User: My target is a eukaryotic nitronate monooxygenase domain-containing protein: MISMDGFDCGCHPDEEDIGNWVLLAQAAQELQIPFVASGGSATGSQLAAALAMGAEGLNMGTRLMATKEAPIHQGIKEALVKAKGTDTTHVMRTLGNTERVYKNKVVIECRDIEAKQPGEFEAIRRLVSGENYRKSFQETGDAETSVWSCGQSIGLIKDIPSCKDLLESMVAEAEDIIRNRLMSKL

The starting nanobody is: QVQLQESGGGLVQPGGSLRLSCAASGLTFSRYLNSWYRQAPGKERELVATTNSGDTGKQYADSVKGRFTISRDNAKNTVSLQMNSLKPEDTAVYYCNLWFRGYFGNNDYWGQGTQVTVSS

Predicted complex (target, then binder):
Amino acid sequence: MISMDGFDCGCHPDEEDIGNWVLLAQAAQELQIPFVASGGSATGSQLAAALAMGAEGLNMGTRLMATKEAPIHQGIKEALVKAKGTDTTHVMRTLGNTERVYKNKVVIECRDIEAKQPGEFEAIRRLVSGENYRKSFQETGDAETSVWSCGQSIGLIKDIPSCKDLLESMVAEAEDIIRNRLMSKL
Amino acid sequence: QVQLQESGGGLVQPGGSLRLSCAASGLTFSRYLNSWYRQAPGKERELVATTNSGDTGKQYADSVKGRFTISRDNAKNTVSLQMNSLKPEDTAVYYCNLWFRGYFGNNDYWGQGTQVTVSS
């Protein structure tokens, strides 16, 4: 089974800037094996859409960070709920190592350096260091003091449920869409 | 367990060549930035060369441009530094670095270093 990671994915999206909508349609036309949709998903309506496009399901990262069980500081979870989908951007594109991250002051500085010194890892290495990431996620809960990954689905996150409640509500929403909304269009 | 092993250092005359190698185990190599750093006695560690995960973007310190070439082999989990036209000022301990950011932090691994000595 293959995971398809589009432009709107957190962590390390595909370098070719293809959004998940188009990427999933291409996968359905070209792949002879099962695949899942990865990145950019947080809702049951997105689950229903992915299934309709031929995916076997979703692989979620950012949405699961905002759950009761996620082993990260409450302050980060609260930042996820407050953020908009436009509160992400890219770093390390000039290195060919693109990561989608929460837009904050450290990230803006990193991007300014990359614009002036493209491909110069040492110029940004300190800003993207994992020590501040670990401190913000495990100790302080301060979303502004590190470079950390998240996807554009951050703008769809409005609560911090249990993992069980989240998954059950997403499945119930997808089932309702399939049984009621989609069938009504036939 | 992640392990990095540098090799290929040694003593060489000025104008000579060496090829350093760094072999990695215990990780999925293809997602990492690969770098070589060096540290001469009494000096701070400096970046020598970097290549991205696809081996398509390479950067070099000005002092080594045109003489050193970084390359990687993702199938063998190795990165190499070809050092040509060596000078006495290239004398240093050379360190392999693998770097990658995950969801909750980076994986930042360093080798033990290999000595390069350029003298007549």

How does it sit?

Reply: Numbering runs sequentially along each chain, without an antibody scheme. CDR3 supplies much of the interface: its W99 lies against target M92, F121 and V128, while R101 and D108 form salt bridges with target E99 and R125. In CDR1, L33 also meets target F121, and framework Y37 hydrogen-bonds to target E122 and R125. These structures, and every verdict on whether binding rises, falls or holds, are computed rather than measured.

User: What does S30G do in CDR1?

Reply: It is predicted to be advantageous and becomes the current lead. Neither residue touches the target steadily, but binder R31 gains a salt bridge with target E15, and L33 reaches target L95. Glycine's flexibility may let the loop settle differently.

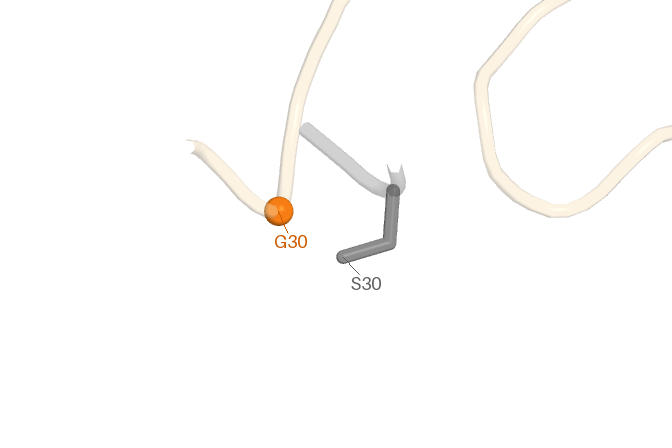
S30G with no target residue near enough to draw; close-ups show old side chains in gray, new ones in orange and the target in blue. Here and below, any dashes link polar atoms that lie close in one sampled model; the text goes by what most predictions agree on, which may be fewer bonds.

User: And R31S/L33R in the same loop?

Reply: The modelled interface deteriorates sharply. S31 loses the salt bridge to target E15. R33 adds hydrogen bonds to target L95 and N97, but puts a charge beside L95 and F121, which probably suit leucine better. The variant cannot separate these effects.

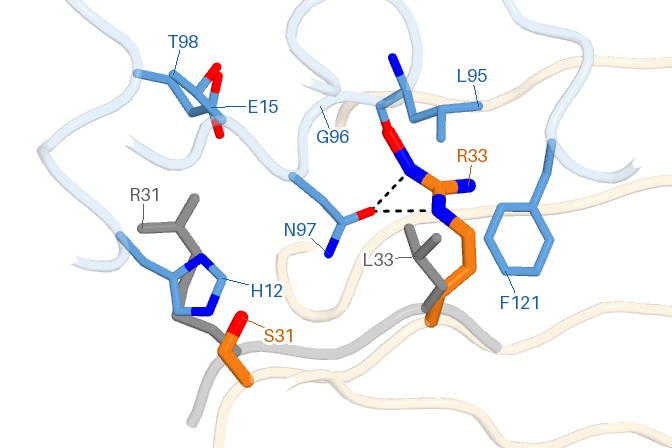
R31S/L33R with target H12, E15, L95, N97 and F121.

User: What about N106H in CDR3?

Reply: This is predicted to be harmful. Asparagine rests against target G130, whereas histidine hydrogen-bonds to target E99. The pose shifts and binder R101 loses its bond to the target V147 backbone, so the larger ring may disturb its neighbours.

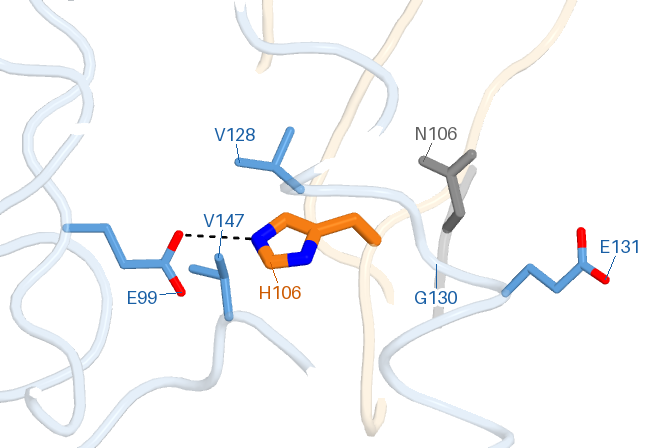
N106H with target E99, V128, G130 and V147.

User: How does T56R fare?

Reply: It is predicted to be harmless but no gain, so it is not kept. Neither side chain at this CDR2 position makes lasting contact with the target.

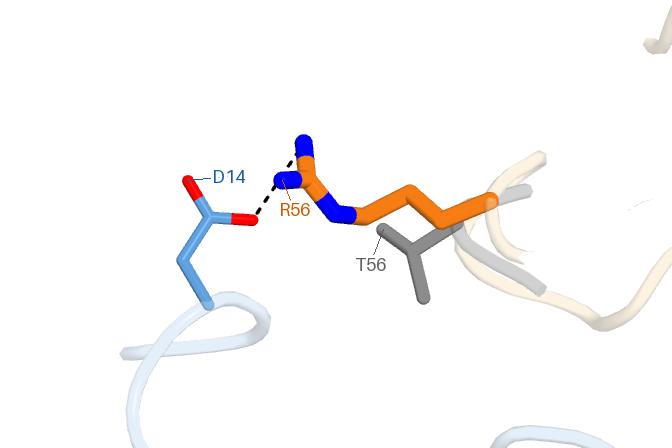
T56R with target D14.

User: What happens with R31L/F104W/N106H?

Reply: The combination is predicted to be damaging. L31 cannot form the salt bridge with target E15. In CDR3, W104 reaches target P71 and I72, and H106 meets target E99, V128 and V147. However, the pose shifts and binder R101 loses target Y133 and V147. No single mutation can be blamed.

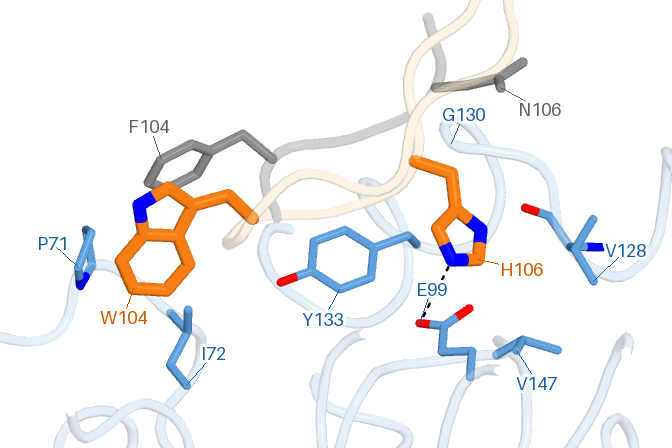
F104W/N106H with target P71, I72, E99, Y133 and V147.

User: And G102E/Y103G/N106H?

Reply: The modelled interface improves, making this the current lead. Binder positions 102 and 103 only graze target Y133, before and after. H106 again bonds to target E99 and the pose shifts, but now binder F104 reaches target G61, and Q59 moves from target G119 to E120 and F121. Since N106H alone is unfavorable, its neighbours seem to matter, perhaps by reshaping the loop.

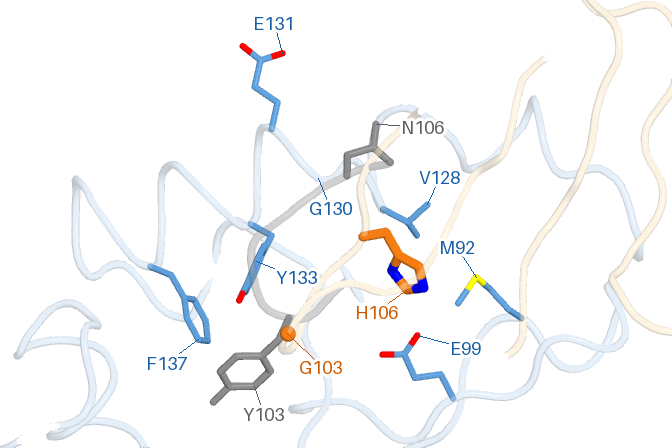
Y103G/N106H with target E99, G130, Y133 and F137.

User: What does W99F/F100I do?

Reply: It is predicted to be helpful and joins the current lead. F99 gives up target M92 but stays against F121 and V128, while binder position 100 has no consistent contact either way. Binder H106 gains a bond to the target V128 backbone, and L33 regains target L95. A smaller ring may fit more snugly, though neither mutation is tested alone.

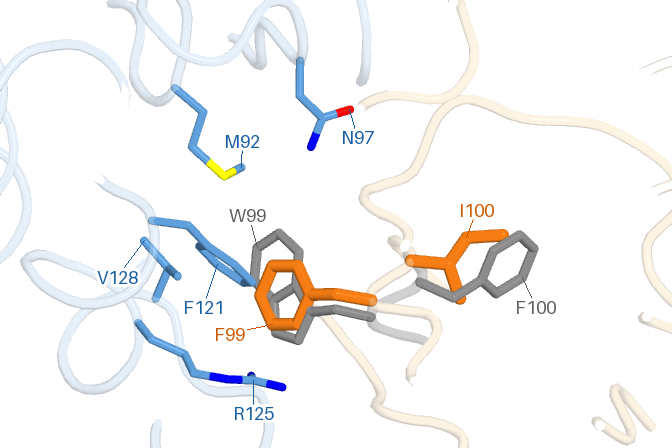
W99F/F100I with target M92, F121, R125 and V128.

User: What about R101M/F104L/H106V?

Reply: That variant is predicted to be severely damaging. Binder F104 nestles among target G61, M65, Y133, F137 and S149; leucine keeps only M65 and a backbone bond to Y133. V106 loses histidine's hydrogen bonds to target E99, V128 and R134. M101 trades target C11 and H12 for a patch around M92 and W148, which apparently cannot compensate.

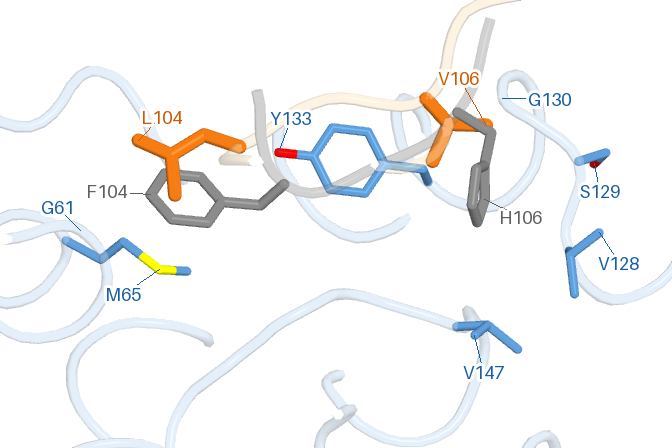
F104L/H106V with target G61, M65, V128, G130 and Y133.

User: How does N107Y/D108Q turn out?

Reply: The modelled interface deteriorates. Y107 leans more fully on target R134, but neutral Q108 gives up the salt bridge to target R125. Binder N97 also loses its bond to R125, so weakened pairing with that arginine is a plausible cause.

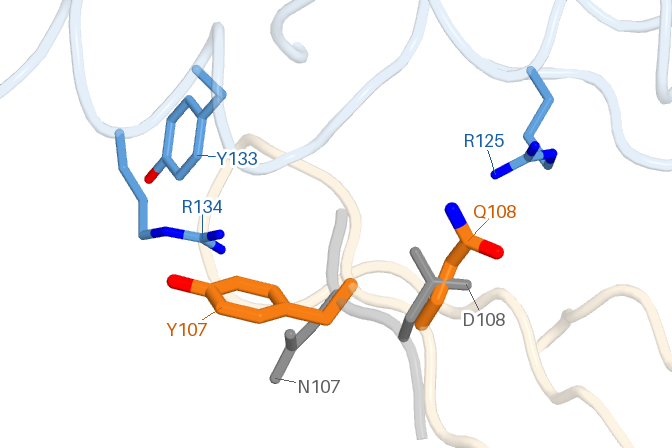
N107Y/D108Q with target R125, Y133 and R134.

User: And F99E?

Reply: It is predicted to be very harmful. The binder's new glutamate forms a salt bridge with target R125 but loses V128, and binder H106 loses its bonds to target V128 and R134. The site seems to need a hydrophobic ring more than another ion pair.

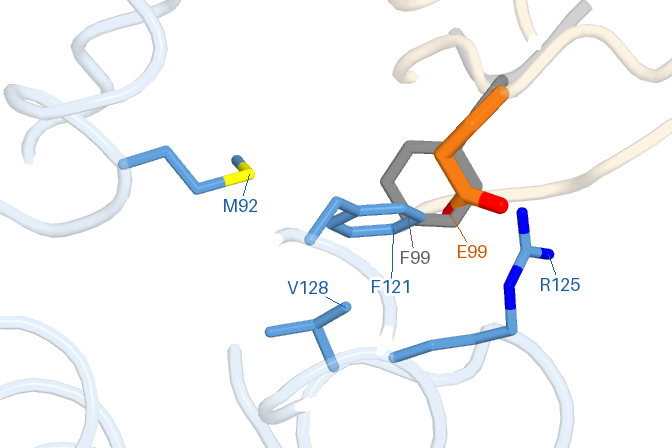
F99E with target M92, F121, R125 and V128.

User: What does L33D/S35P do in CDR1?

Reply: The modelled interface deteriorates greatly. Leucine covers target L95, N97 and F121, while the short, charged aspartate holds none of them. P35 loses serine's faint contact with target F121, and proline could also distort the binder's backbone.

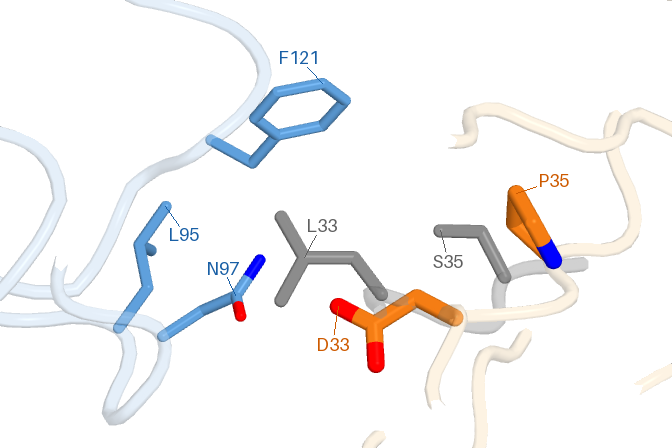
L33D/S35P with target L95, N97 and F121.

User: How about R31K?

Reply: It is predicted to be tolerated, leaving the current lead unchanged. Also long and positive, lysine preserves arginine's salt bridge to target E15, contact with H12 and bond to the P13 backbone.

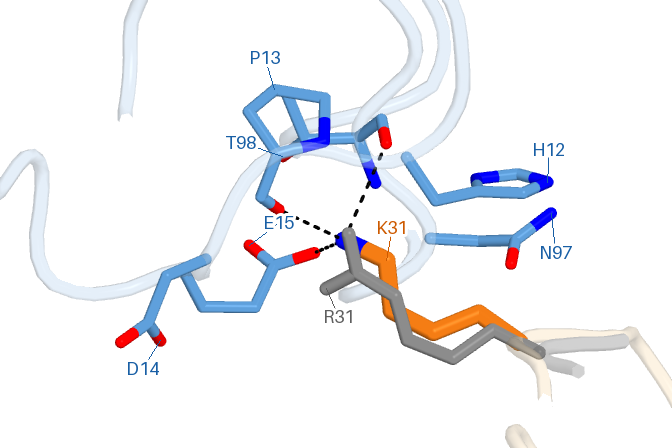
R31K with target H12, P13 and E15.

User: And F99S/N107Q?

Reply: This pair is predicted to be highly damaging. Little S99 keeps target F121 but loses V128, and Q107 drops a marginal contact with target R134. Binder F104 also loses target F137. The result echoes F99E, suggesting that the missing ring matters, though N107Q may contribute.

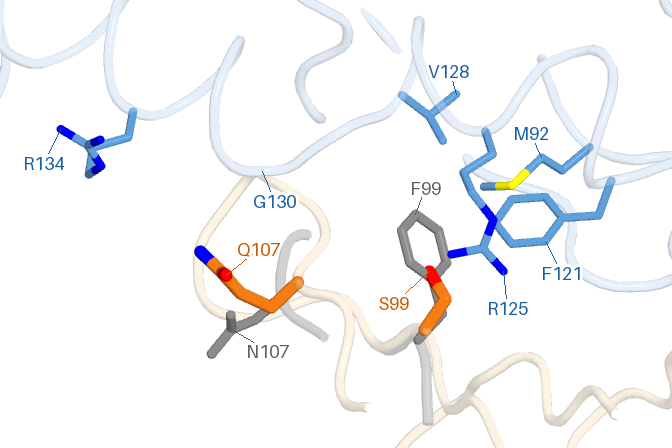
F99S/N107Q with target F121, V128 and R134.

User: What happens with Q59S/G103D/N107P?

Reply: It is predicted to be harmful. S59 swaps glutamine's bonds to target E120 and F121 for one to the G119 backbone. D103 still only brushes target Y133, and P107 leaves target R134. Binder R101 gains a salt bridge with target E99, but binder N97 loses its bond to target R125. The cause remains unresolved.

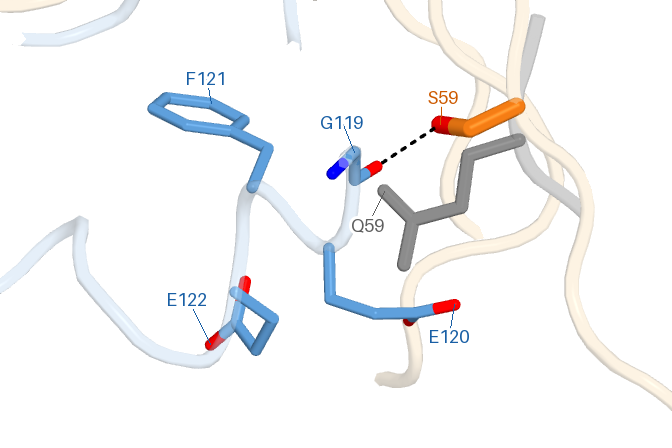
Q59S with target G119, E120 and F121.

User: What about Q59K?

Reply: The modelled interface holds about level, and the current lead stays. Lysine rests against target G119 and gives up the bonds to E120 and F121, so those appear dispensable.

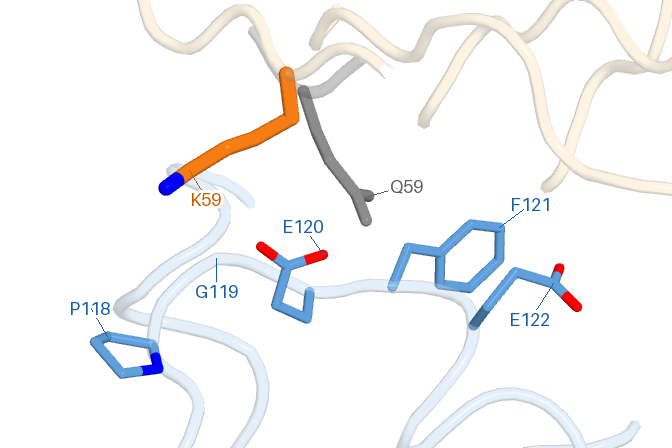
Q59K with target G119, E120 and F121.

User: And R31I?

Reply: It is predicted to be harmless, without displacing the current lead. Isoleucine leaves target H12, P13 and E15 for target N97, while binder R101 moves toward target E99. The E15 salt bridge thus looks optional, and its loss alone is unlikely to explain the earlier setbacks involving position 31.

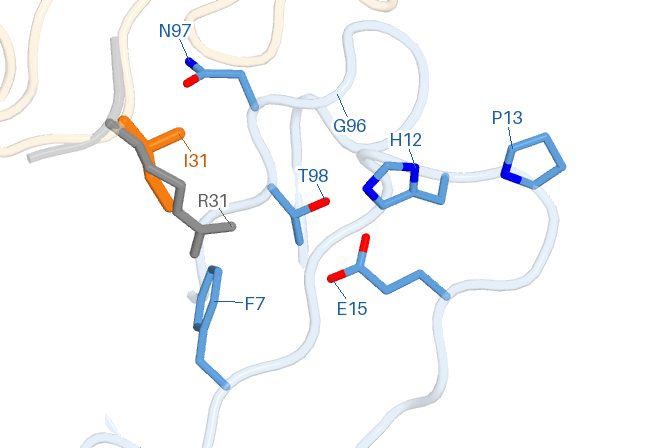
R31I with target H12, E15 and N97.

User: Which design is best overall?

Reply: S30G/W99F/F100I/G102E/Y103G/N106H, which is predicted to bind far better than the start: QVQLQESGGGLVQPGGSLRLSCAASGLTFGRYLNSWYRQAPGKERELVATTNSGDTGKQYADSVKGRFTISRDNAKNTVSLQMNSLKPEDTAVYYCNLFIREGFGHNDYWGQGTQVTVSS

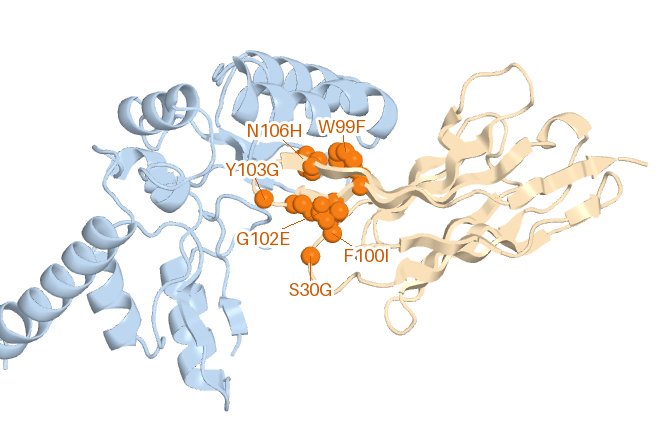
The whole final complex, with the target pale blue, the binder pale orange and the changed side chains as orange spheres.

User: So what does this target want from a binder?

Reply: The predictions favor hydrophobic side chains at the core: leucine at binder 33 against target L95 and F121, phenylalanine at 99 against target F121 and V128, and phenylalanine at 104 among target M65, Y133 and F137. Around them, they favor binder Y37, N97 and an acidic 108 as partners for target R125. Histidine at 106, facing target E99, is favored only alongside G102E/Y103G. Binder positions 31, 56 and 59 accept some variation.

The predictions argue against charge at binder 33, acidic or small polar residues at 99, and stripping the contacts of 104, 106 or 108, though most of that evidence comes from combined mutations. An added hydrogen bond or salt bridge does not reliably pay for lost hydrophobic fit.